# Design review: a nanobody against 3-methylmercaptopropionyl-CoA ligase

Target, bacterial 3-methylmercaptopropionyl-CoA ligase: MIVSGGENVYPAEVESAIFSHEMVSDVAVIGVPDERWGEAVKAIVVLKENCETSEEDIINFAREKIAGFKTPKSVDFIKELPRNPSGKILKKELRKPYWEGFDRAIN

Starting nanobody, numbered sequentially along the chain: QVQLQESGGGLVQAGGSLRLSCTTSGFTFIFRAMSWFRQAPGEEREFVGAIWWVPSTTDYADSVKGRFTISRDNAKNTFYLQMNSLKTEDTAVYYCAKLKSGSYYKRAEGYDYWGQGTQVTVSS

Structure prediction before any mutation:
């Protein structure tokens, strides 16, 4: 669960919406540090082979399917998502670059 | 502040090898998506390859797959481009670059920090 602007956002709902995009082959939704929202919704997207799209396209697509406060504030594109041998996405590993840089800047 | 500096360029014969280095400072974890680009005279900057920390993986332009390898040494804050089986068309200024959030990694417009560049010249 992500708490963004005081609202509860459940990653699975956002992931389901984004995964329905024709160019998306995989997606994970995480919370990242944000001064305005406390925690902002970010989607980490893997595109299908030979596909290219923008952060705005992904966000606009999600906005048509879910409530505005649940919509990602940002999108990053990656070659593949980290998974354990059982196929589970390792979201702790995905969050690490965003929170570790924030921690070092603040602490 | 974020700083990137390339080194290791030079003159090499076709079929030869060269290793470029990109030394980084001003950040430690942002290396998650770091890339090499190159620019030949009269051309735009062309994607060469990228490396991610999580997962530890790489992606390459088709023109260099199987010949170039990107690696990193976290203790030295350095990542490398190993270039093998060099061809005259590989002649270019090579740049290392840091991907900005929200940007697509194969386009130069997605990068907010660039090194100064290092010249690689491949002679026939």
């Amino acid at each position: 669960m992500i708490v963004s602007g005081g609202e509860n956002v459940y990653p699975a709902e956002v992931e389901s919406a984004i995964f329905s995009h024709e160019m998306v082959s995989d997606v994970a939704v995480i919370g990242v540090p944000d001064e305005r929202w406390g925690e902002a919704v970010k989607a980490i997207v893997v595109l299908k082979e030979n596909c290219e799209t923008s952060e705005e396209d992904i966000i606009n697509f999600a906005r048509e399917k879910i409530a505005g406060f649940k919509t990602p504030k940002s999108v990053d594109f990656i070659k593949e998502l980290p998974r354990n041998p059982s196929g589970k996405i390792l979201k702790k590993e995905l969050r690490k670059p965003y929170w570790e840089g924030f921690d070092r800047a603040i602490n | 502040q974020v700083q990137l500096q390339e080194s290791g360029g030079g003159l090499v014969q076709a079929g030869g090898s060269l290793r470029l280095s990109c030394t980084t400072s001003g950040f430690t974890f942002i290396f998650r998506a770091m890339s090499w680009f190159r620019q030949a005279p009269g051309e735009e900057r062309e994607f060469v390859g990228a490396i991610w920390w999580v997962p530890s993986t790489t992606d390459y332009a088709d023109s260099v797959k199987g010949r170039f390898t990107i690696s990193r040494d976290n203790a030295k804050n350095t990542f490398y481009l190993q270039m093998n089986s060099l061809k005259t068309e590989d002649t270019a200024v090579y740049y290392c670059a840091k991907l900005k959030s929200g940007s697509y990694y194969k386009r130069a417009e997605g990068y907010d920090y660039w090194g100064q560049g290092t010249q690689v010249t491949v002679s026939s």

All structures and effects on binding were computed rather than measured.

## 1. Binder Pro55 and Gly102

Valine in place of Pro55 (CDR2), with tyrosine in place of Gly102 (CDR3), was predicted to weaken binding. The proline had rested against target Glu80, Leu81 and Pro82, and the glycine backbone had hydrogen-bonded to target Asp76. The candidate could not be placed reliably and was dropped, with neither mutation separately to blame.

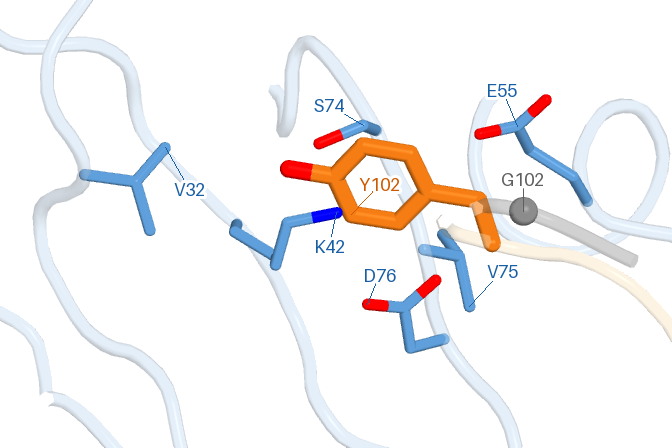
Tyrosine (new side chain, orange) in place of Gly102 (old, gray), overlaid on the earlier pose near target Lys42, Val75 and Asp76 (blue). Throughout, dashed lines are the polar contacts of just the one model drawn; some don't hold up in repeat predictions, and the text doesn't count them.

## 2. Binder Ser101

With leucine in place of Ser101 in CDR3, the modelled complex seemed more loosely bound. The serine had hydrogen-bonded to target Lys42 and Asp76, charged partners that probably suited a small hydroxyl better than a hydrocarbon. No dependable pose emerged, and serine stayed.

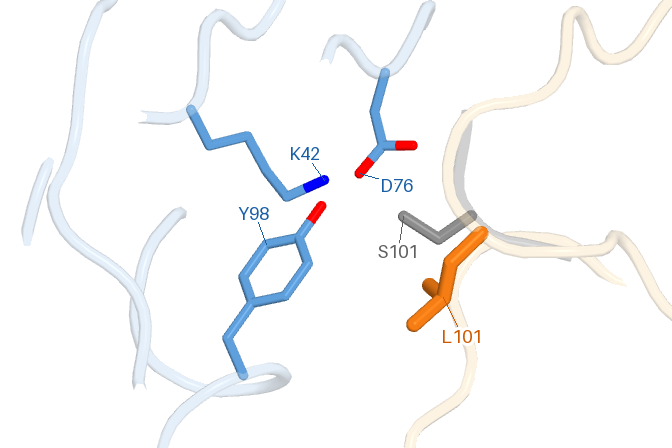
Leucine in place of Ser101, near target Lys42, Asp76 and Tyr98.

## 3. Binder Phe31 and Arg32

According to the structural model, valine in place of Phe31 and tryptophan in place of Arg32 increased binding to the target. Neither original CDR1 residue had held a consistent contact. The valine now lay against target Pro97 and Tyr98, whose rings suit a nonpolar neighbour, and the tryptophan hydrogen-bonded to target Asp76. Both mutations entered the working design, with their separate contributions unresolved.

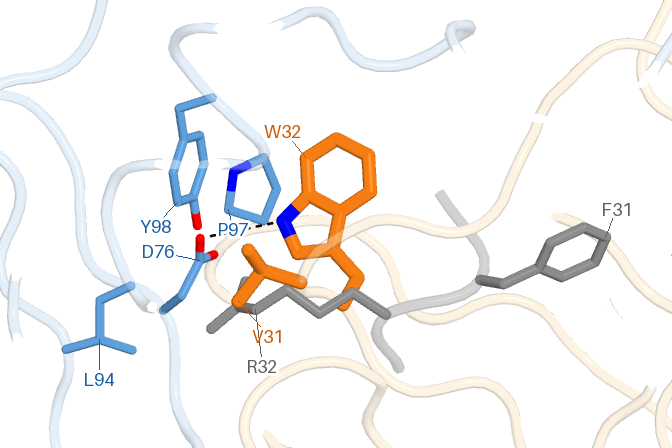
Valine and tryptophan in place of Phe31 and Arg32, with the old binder overlaid on the new pose, near target Asp76, Pro97 and Tyr98.

## 4. Binder Ile30

Methionine in place of Ile30 in CDR1 had essentially no effect on predicted binding. Isoleucine had packed against target Pro97, which methionine only grazed, suggesting that a close fit here mattered little. Isoleucine was retained.

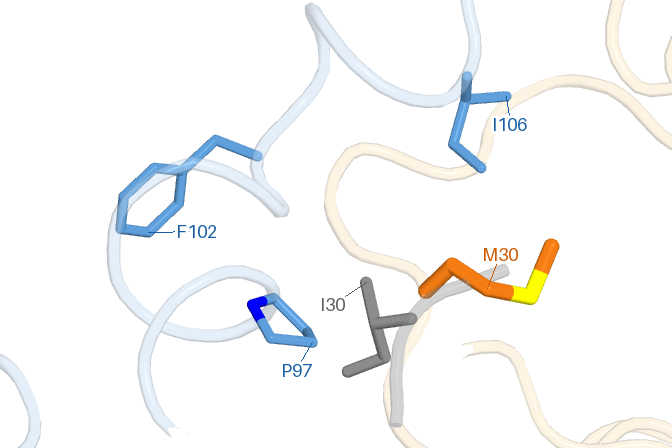
Methionine in place of Ile30, near target Pro97, Phe102 and Ile106.

## 5. Binder Thr28

With arginine in place of Thr28 in CDR1, the modelled complex seemed about as tightly bound. Threonine had brushed target Arg104, whereas arginine found no lasting partner. Binder Val54 picked up a contact with target Pro97 to no evident benefit, and the mutation was not kept.

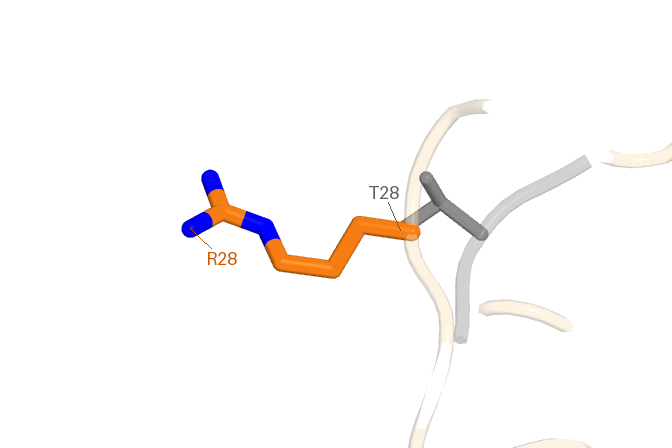
Arginine in place of Thr28, with the old binder overlaid on the new pose and no target residue close enough to draw.

## 6. Binder Val31 and Val54

In the model, isoleucine in place of both Val31 and Val54 left binding largely unaffected. Position 31 still met target Pro97 and Tyr98. Position 54, in CDR2, kept target Glu93 and traded Leu94 for Pro82. The larger side chains apparently fitted this pose without adding much, and both valines stayed.

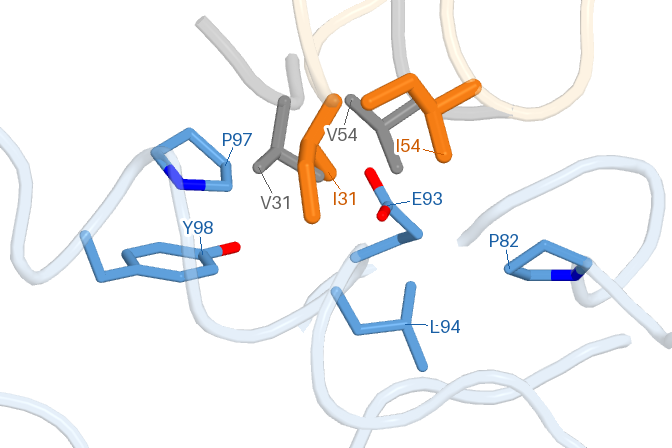
Isoleucines in place of Val31 and Val54, near target Pro82, Glu93, Leu94, Pro97 and Tyr98.

## 7. Binder Thr28 and Tyr105

Serine in place of Thr28, with phenylalanine in place of Tyr105 in CDR3, made little difference to predicted binding. Position 28 lost its faint contact with target Arg104, and the ring at 105 went from skimming target Lys79 to skimming Phe77 and Ile78. Binder Val31 also left target Tyr98. Neither mutation was adopted.

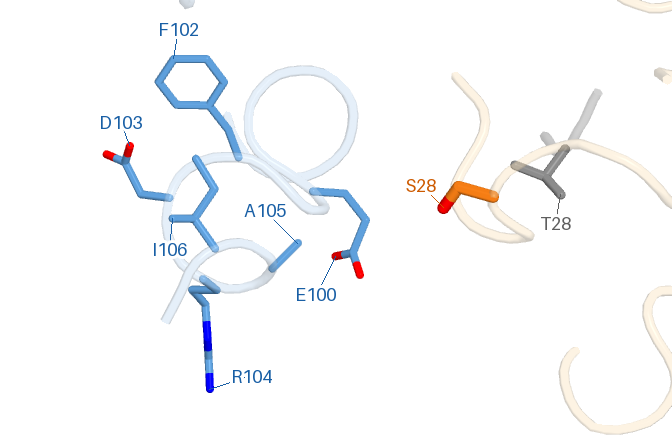
Serine in place of Thr28, near target Glu100, Asp103 and Arg104.

## 8. Binder Thr57

With serine in place of Thr57 in CDR2, the computed complex seemed roughly as tight as before. Serine still leaned on target Glu80 but lost threonine's hydrogen bond to it, and a backbone hydrogen bond between binder Gly102 and target Val75 also disappeared. Neither bond appeared essential, and the working design kept threonine.

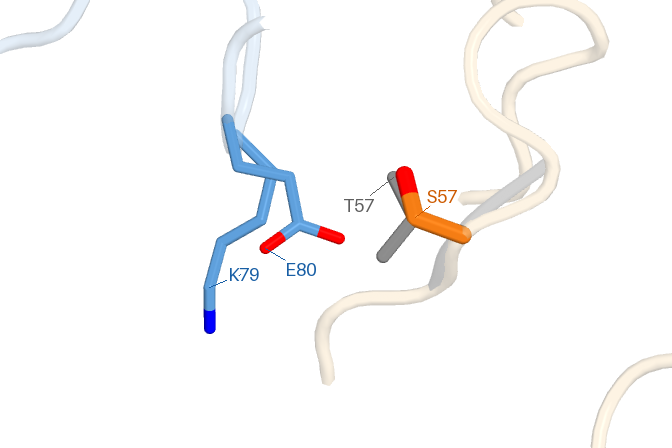
Serine in place of Thr57, near target Lys79 and Glu80.

## 9. Binder Thr57

According to the structural model, tyrosine in place of Thr57 increased binding. The ring gave up the hydrogen bond to target Glu80 but spread across Glu80, Leu81 and Pro82, suggesting that covering this loop was worth more than the bond.

The pose also shifted. Binder Trp32 settled against target Ile44 and Ile78 and hydrogen-bonded to the backbone of target Phe77, which may account for part of the gain. Binder Val31 and Pro55 lost contact with target Tyr98 and Glu80, respectively. Tyr57 was carried forward.

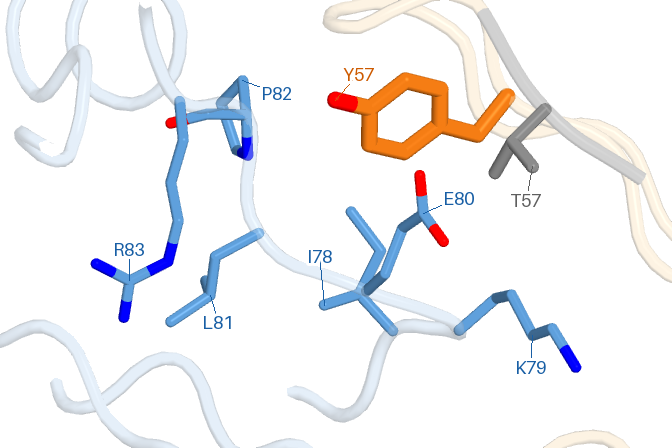
Tyrosine in place of Thr57, near target Glu80, Leu81 and Pro82.

## 10. Binder Val31

Phenylalanine in place of Val31, a return to the starting residue, was predicted to weaken binding. Neither side chain consistently reached the target in this pose, so the contacts did not explain the loss. Valine stayed.

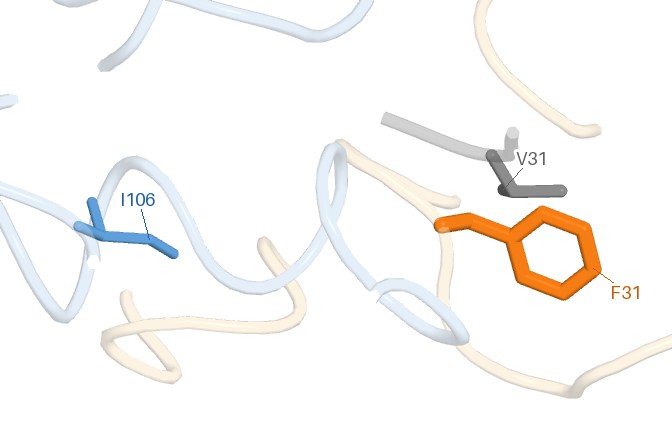
Phenylalanine in place of Val31, near target Ile106.

## 11. Binder Trp32

With serine in place of Trp32, the modelled complex seemed far more loosely bound. The tryptophan had covered target Ile44, Asp76, Ile78 and Tyr98 while hydrogen-bonding to the Phe77 backbone. Serine was presumably too small to span this largely nonpolar patch. The candidate had no convincing pose and was set aside.

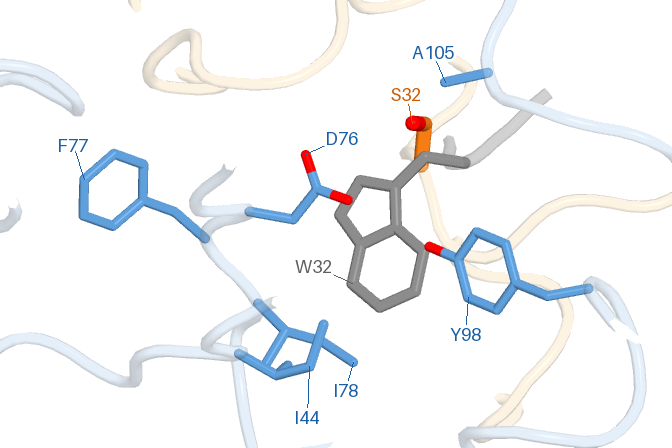
Serine in place of Trp32, near target Ile44, Asp76, Phe77, Ile78 and Tyr98.

## 12. Binder Tyr105

In the model, phenylalanine in place of Tyr105 sharply decreased binding. Both rings only skimmed target Phe77, Ile78 and Lys79, and binder Trp53 even gained a hydrogen bond to the backbone of target Glu93, so the contacts offered no explanation. The same mutation had been tolerated in candidate 7, suggesting that the hydroxyl's value depended on the surrounding sequence or pose. Tyrosine was retained.

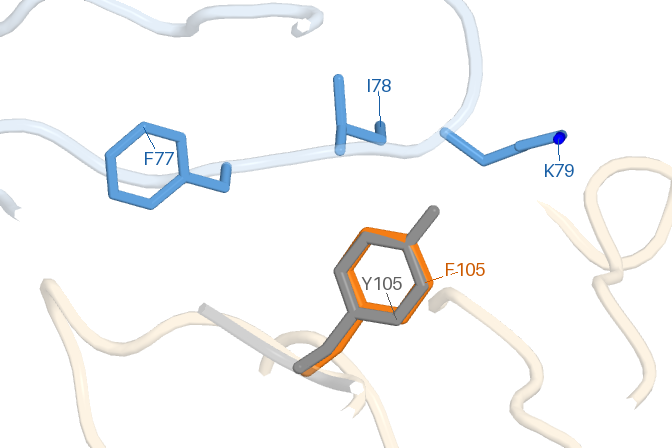
Phenylalanine in place of Tyr105, near target Phe77, Ile78 and Lys79.

## 13. Binder Tyr105

Leucine in place of Tyr105 greatly weakened predicted binding. The candidate could not be positioned with confidence and was dropped. Leucine and phenylalanine both lack the hydroxyl, although tyrosine's glancing contacts with target Phe77, Ile78 and Lys79 did not show why that should matter.

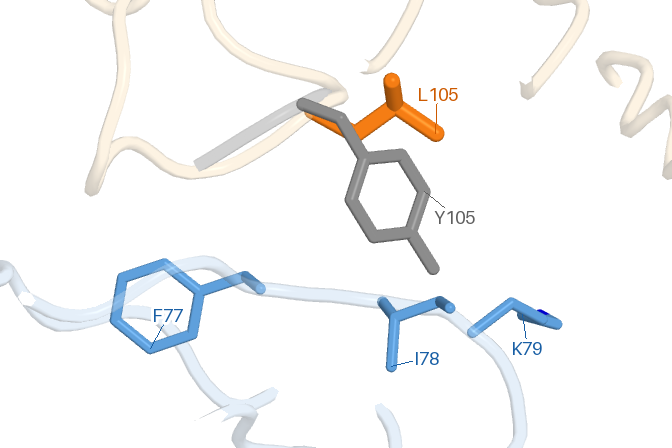
Leucine in place of Tyr105, near target Phe77, Ile78 and Lys79.

## 14. Binder Pro55

With glycine in place of Pro55, the modelled complex seemed more tightly bound. Glycine gave up the proline's contact with target Pro82, but neighbouring binder Val54 now nestled against target Ile78, Pro82 and Leu94. A more flexible backbone probably let CDR2 seat the valine in this hydrophobic patch. Gly55 joined the working design.

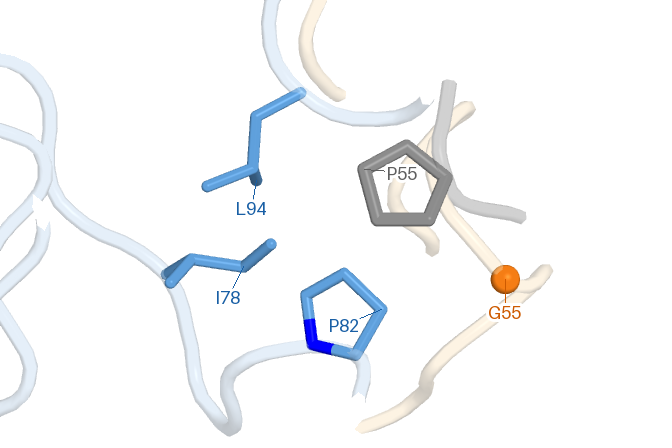
Glycine in place of Pro55, near target Ile78, Pro82 and Leu94.

## 15. Binder Asp59 and Arg107

According to the model, threonine in place of Asp59 (CDR2) and tyrosine in place of Arg107 (CDR3) greatly decreased binding. The original residues had formed salt bridges with target Lys79 and Glu52, respectively. The replacements still touched those partners, and tyrosine hydrogen-bonded to the glutamate, so lost charge pairing at one or both sites was the likely cost. Neither mutation was kept.

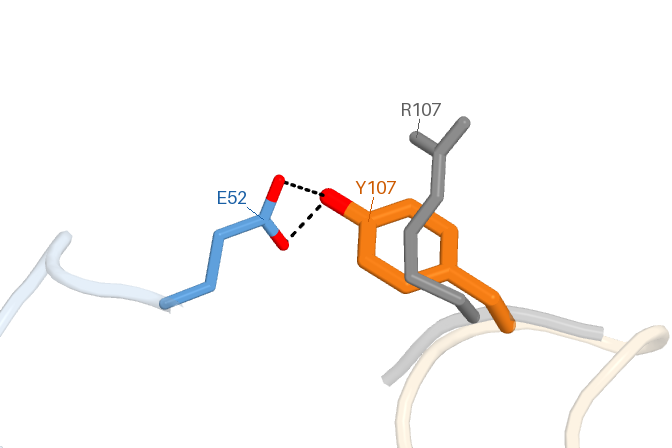
Tyrosine in place of Arg107, near target Glu52.

## 16. Binder Val54

Isoleucine in place of Val54 was predicted to weaken binding. It kept target Pro82 and Leu94 but exchanged Ile78 for Pro97. Isoleucine had been tolerated in candidate 6, before the valine reached target Ile78, so the newer fit may have left less room for extra bulk. Valine remained.

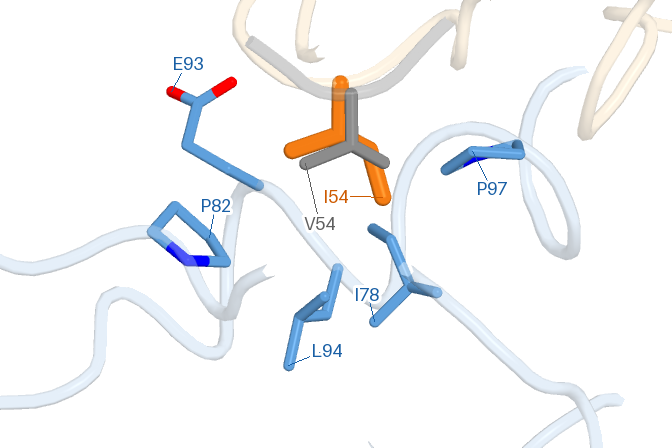
Isoleucine in place of Val54, near target Ile78, Pro82, Leu94 and Pro97.

## 17. Binder Tyr57 and Gly102

With histidine in place of Tyr57 and tryptophan in place of Gly102, the computed complex seemed much more loosely bound. Histidine may have covered target Glu80, Leu81 and Pro82 less well, or tryptophan may have crowded the backbone's approach to target Asp76. No reliable pose distinguished these possibilities, and the candidate was discarded.

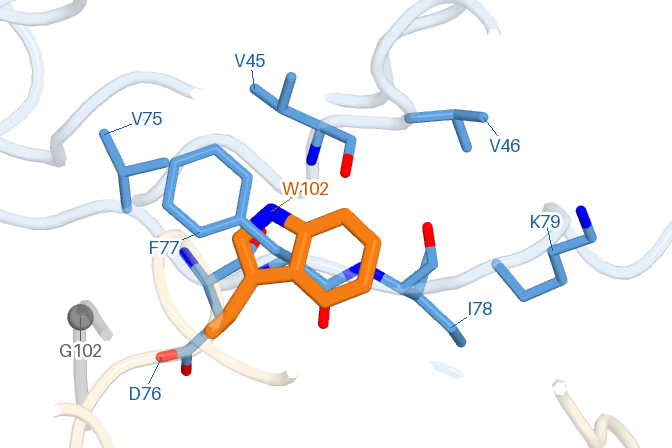
Tryptophan in place of Gly102, overlaid on the earlier pose near target Val75, Asp76 and Phe77.

## 18. Binder Trp52 and Arg107

In the structural model, phenylalanine in place of Trp52 (CDR2) and methionine in place of Arg107 sharply decreased binding. The tryptophan had lain along target Ile78 and Lys79 and hydrogen-bonded to the Phe77 backbone, while the arginine had paired with target Glu52. Phenylalanine lacks the hydrogen-bond donor and methionine the charge, so either could have contributed. The pose was uncertain, and the working design stood.

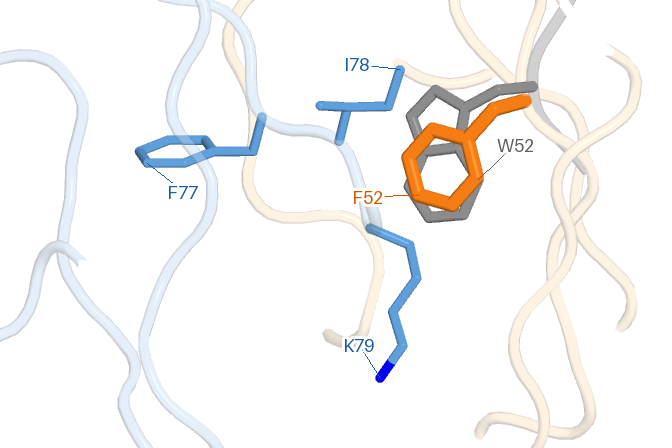
Phenylalanine in place of Trp52, overlaid on the earlier pose near target Phe77, Ile78 and Lys79.

## What the predictions favored

Candidate 14 was the best overall, differing from the start by Val31, Trp32, Gly55 and Tyr57. Its predicted binding was far better, with moderate confidence in the interface.

Final nanobody: QVQLQESGGGLVQAGGSLRLSCTTSGFTFIVWAMSWFRQAPGEEREFVGAIWWVGSYTDYADSVKGRFTISRDNAKNTFYLQMNSLKTEDTAVYYCAKLKSGSYYKRAEGYDYWGQGTQVTVSS

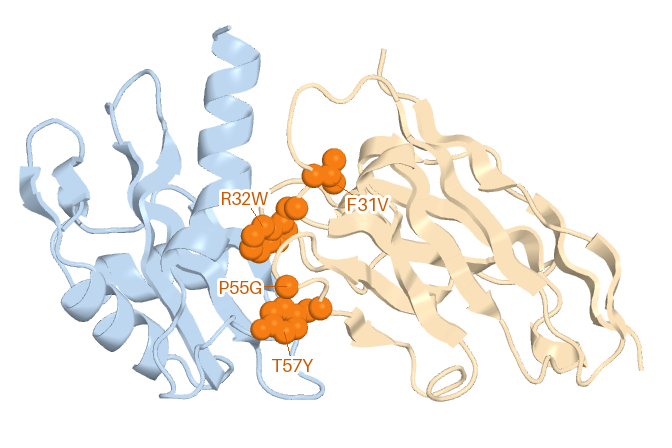
The final complex, with the target pale blue, the binder pale orange and side chains that differ from the start as orange spheres.

The predictions favored large aromatic side chains along the target's strand and loop from Asp76 to Pro82. Binder Trp32 and Trp52 each combined packing with a hydrogen bond to the backbone of target Phe77, and binder Tyr57 covered the loop. A compact valine at binder position 54, beside glycine at 55, suited the patch formed by target Ile78, Pro82 and Leu94.

Around this core, binder Asp59 and Arg107 supplied opposite charges to target Lys79 and Glu52. Binder Trp53 lay against target Lys96 and Pro97, and binder Tyr104 against target Leu47, Glu52 and Phe77, though neither was varied.

In the binder, the predictions argued against serine at 32, leucine at 101 and, in the later designs, phenylalanine at 31, isoleucine at 54 or loss of Tyr105. They also disfavored bulky rings at 102 and removal of the salt bridges, although that evidence came only from paired mutations.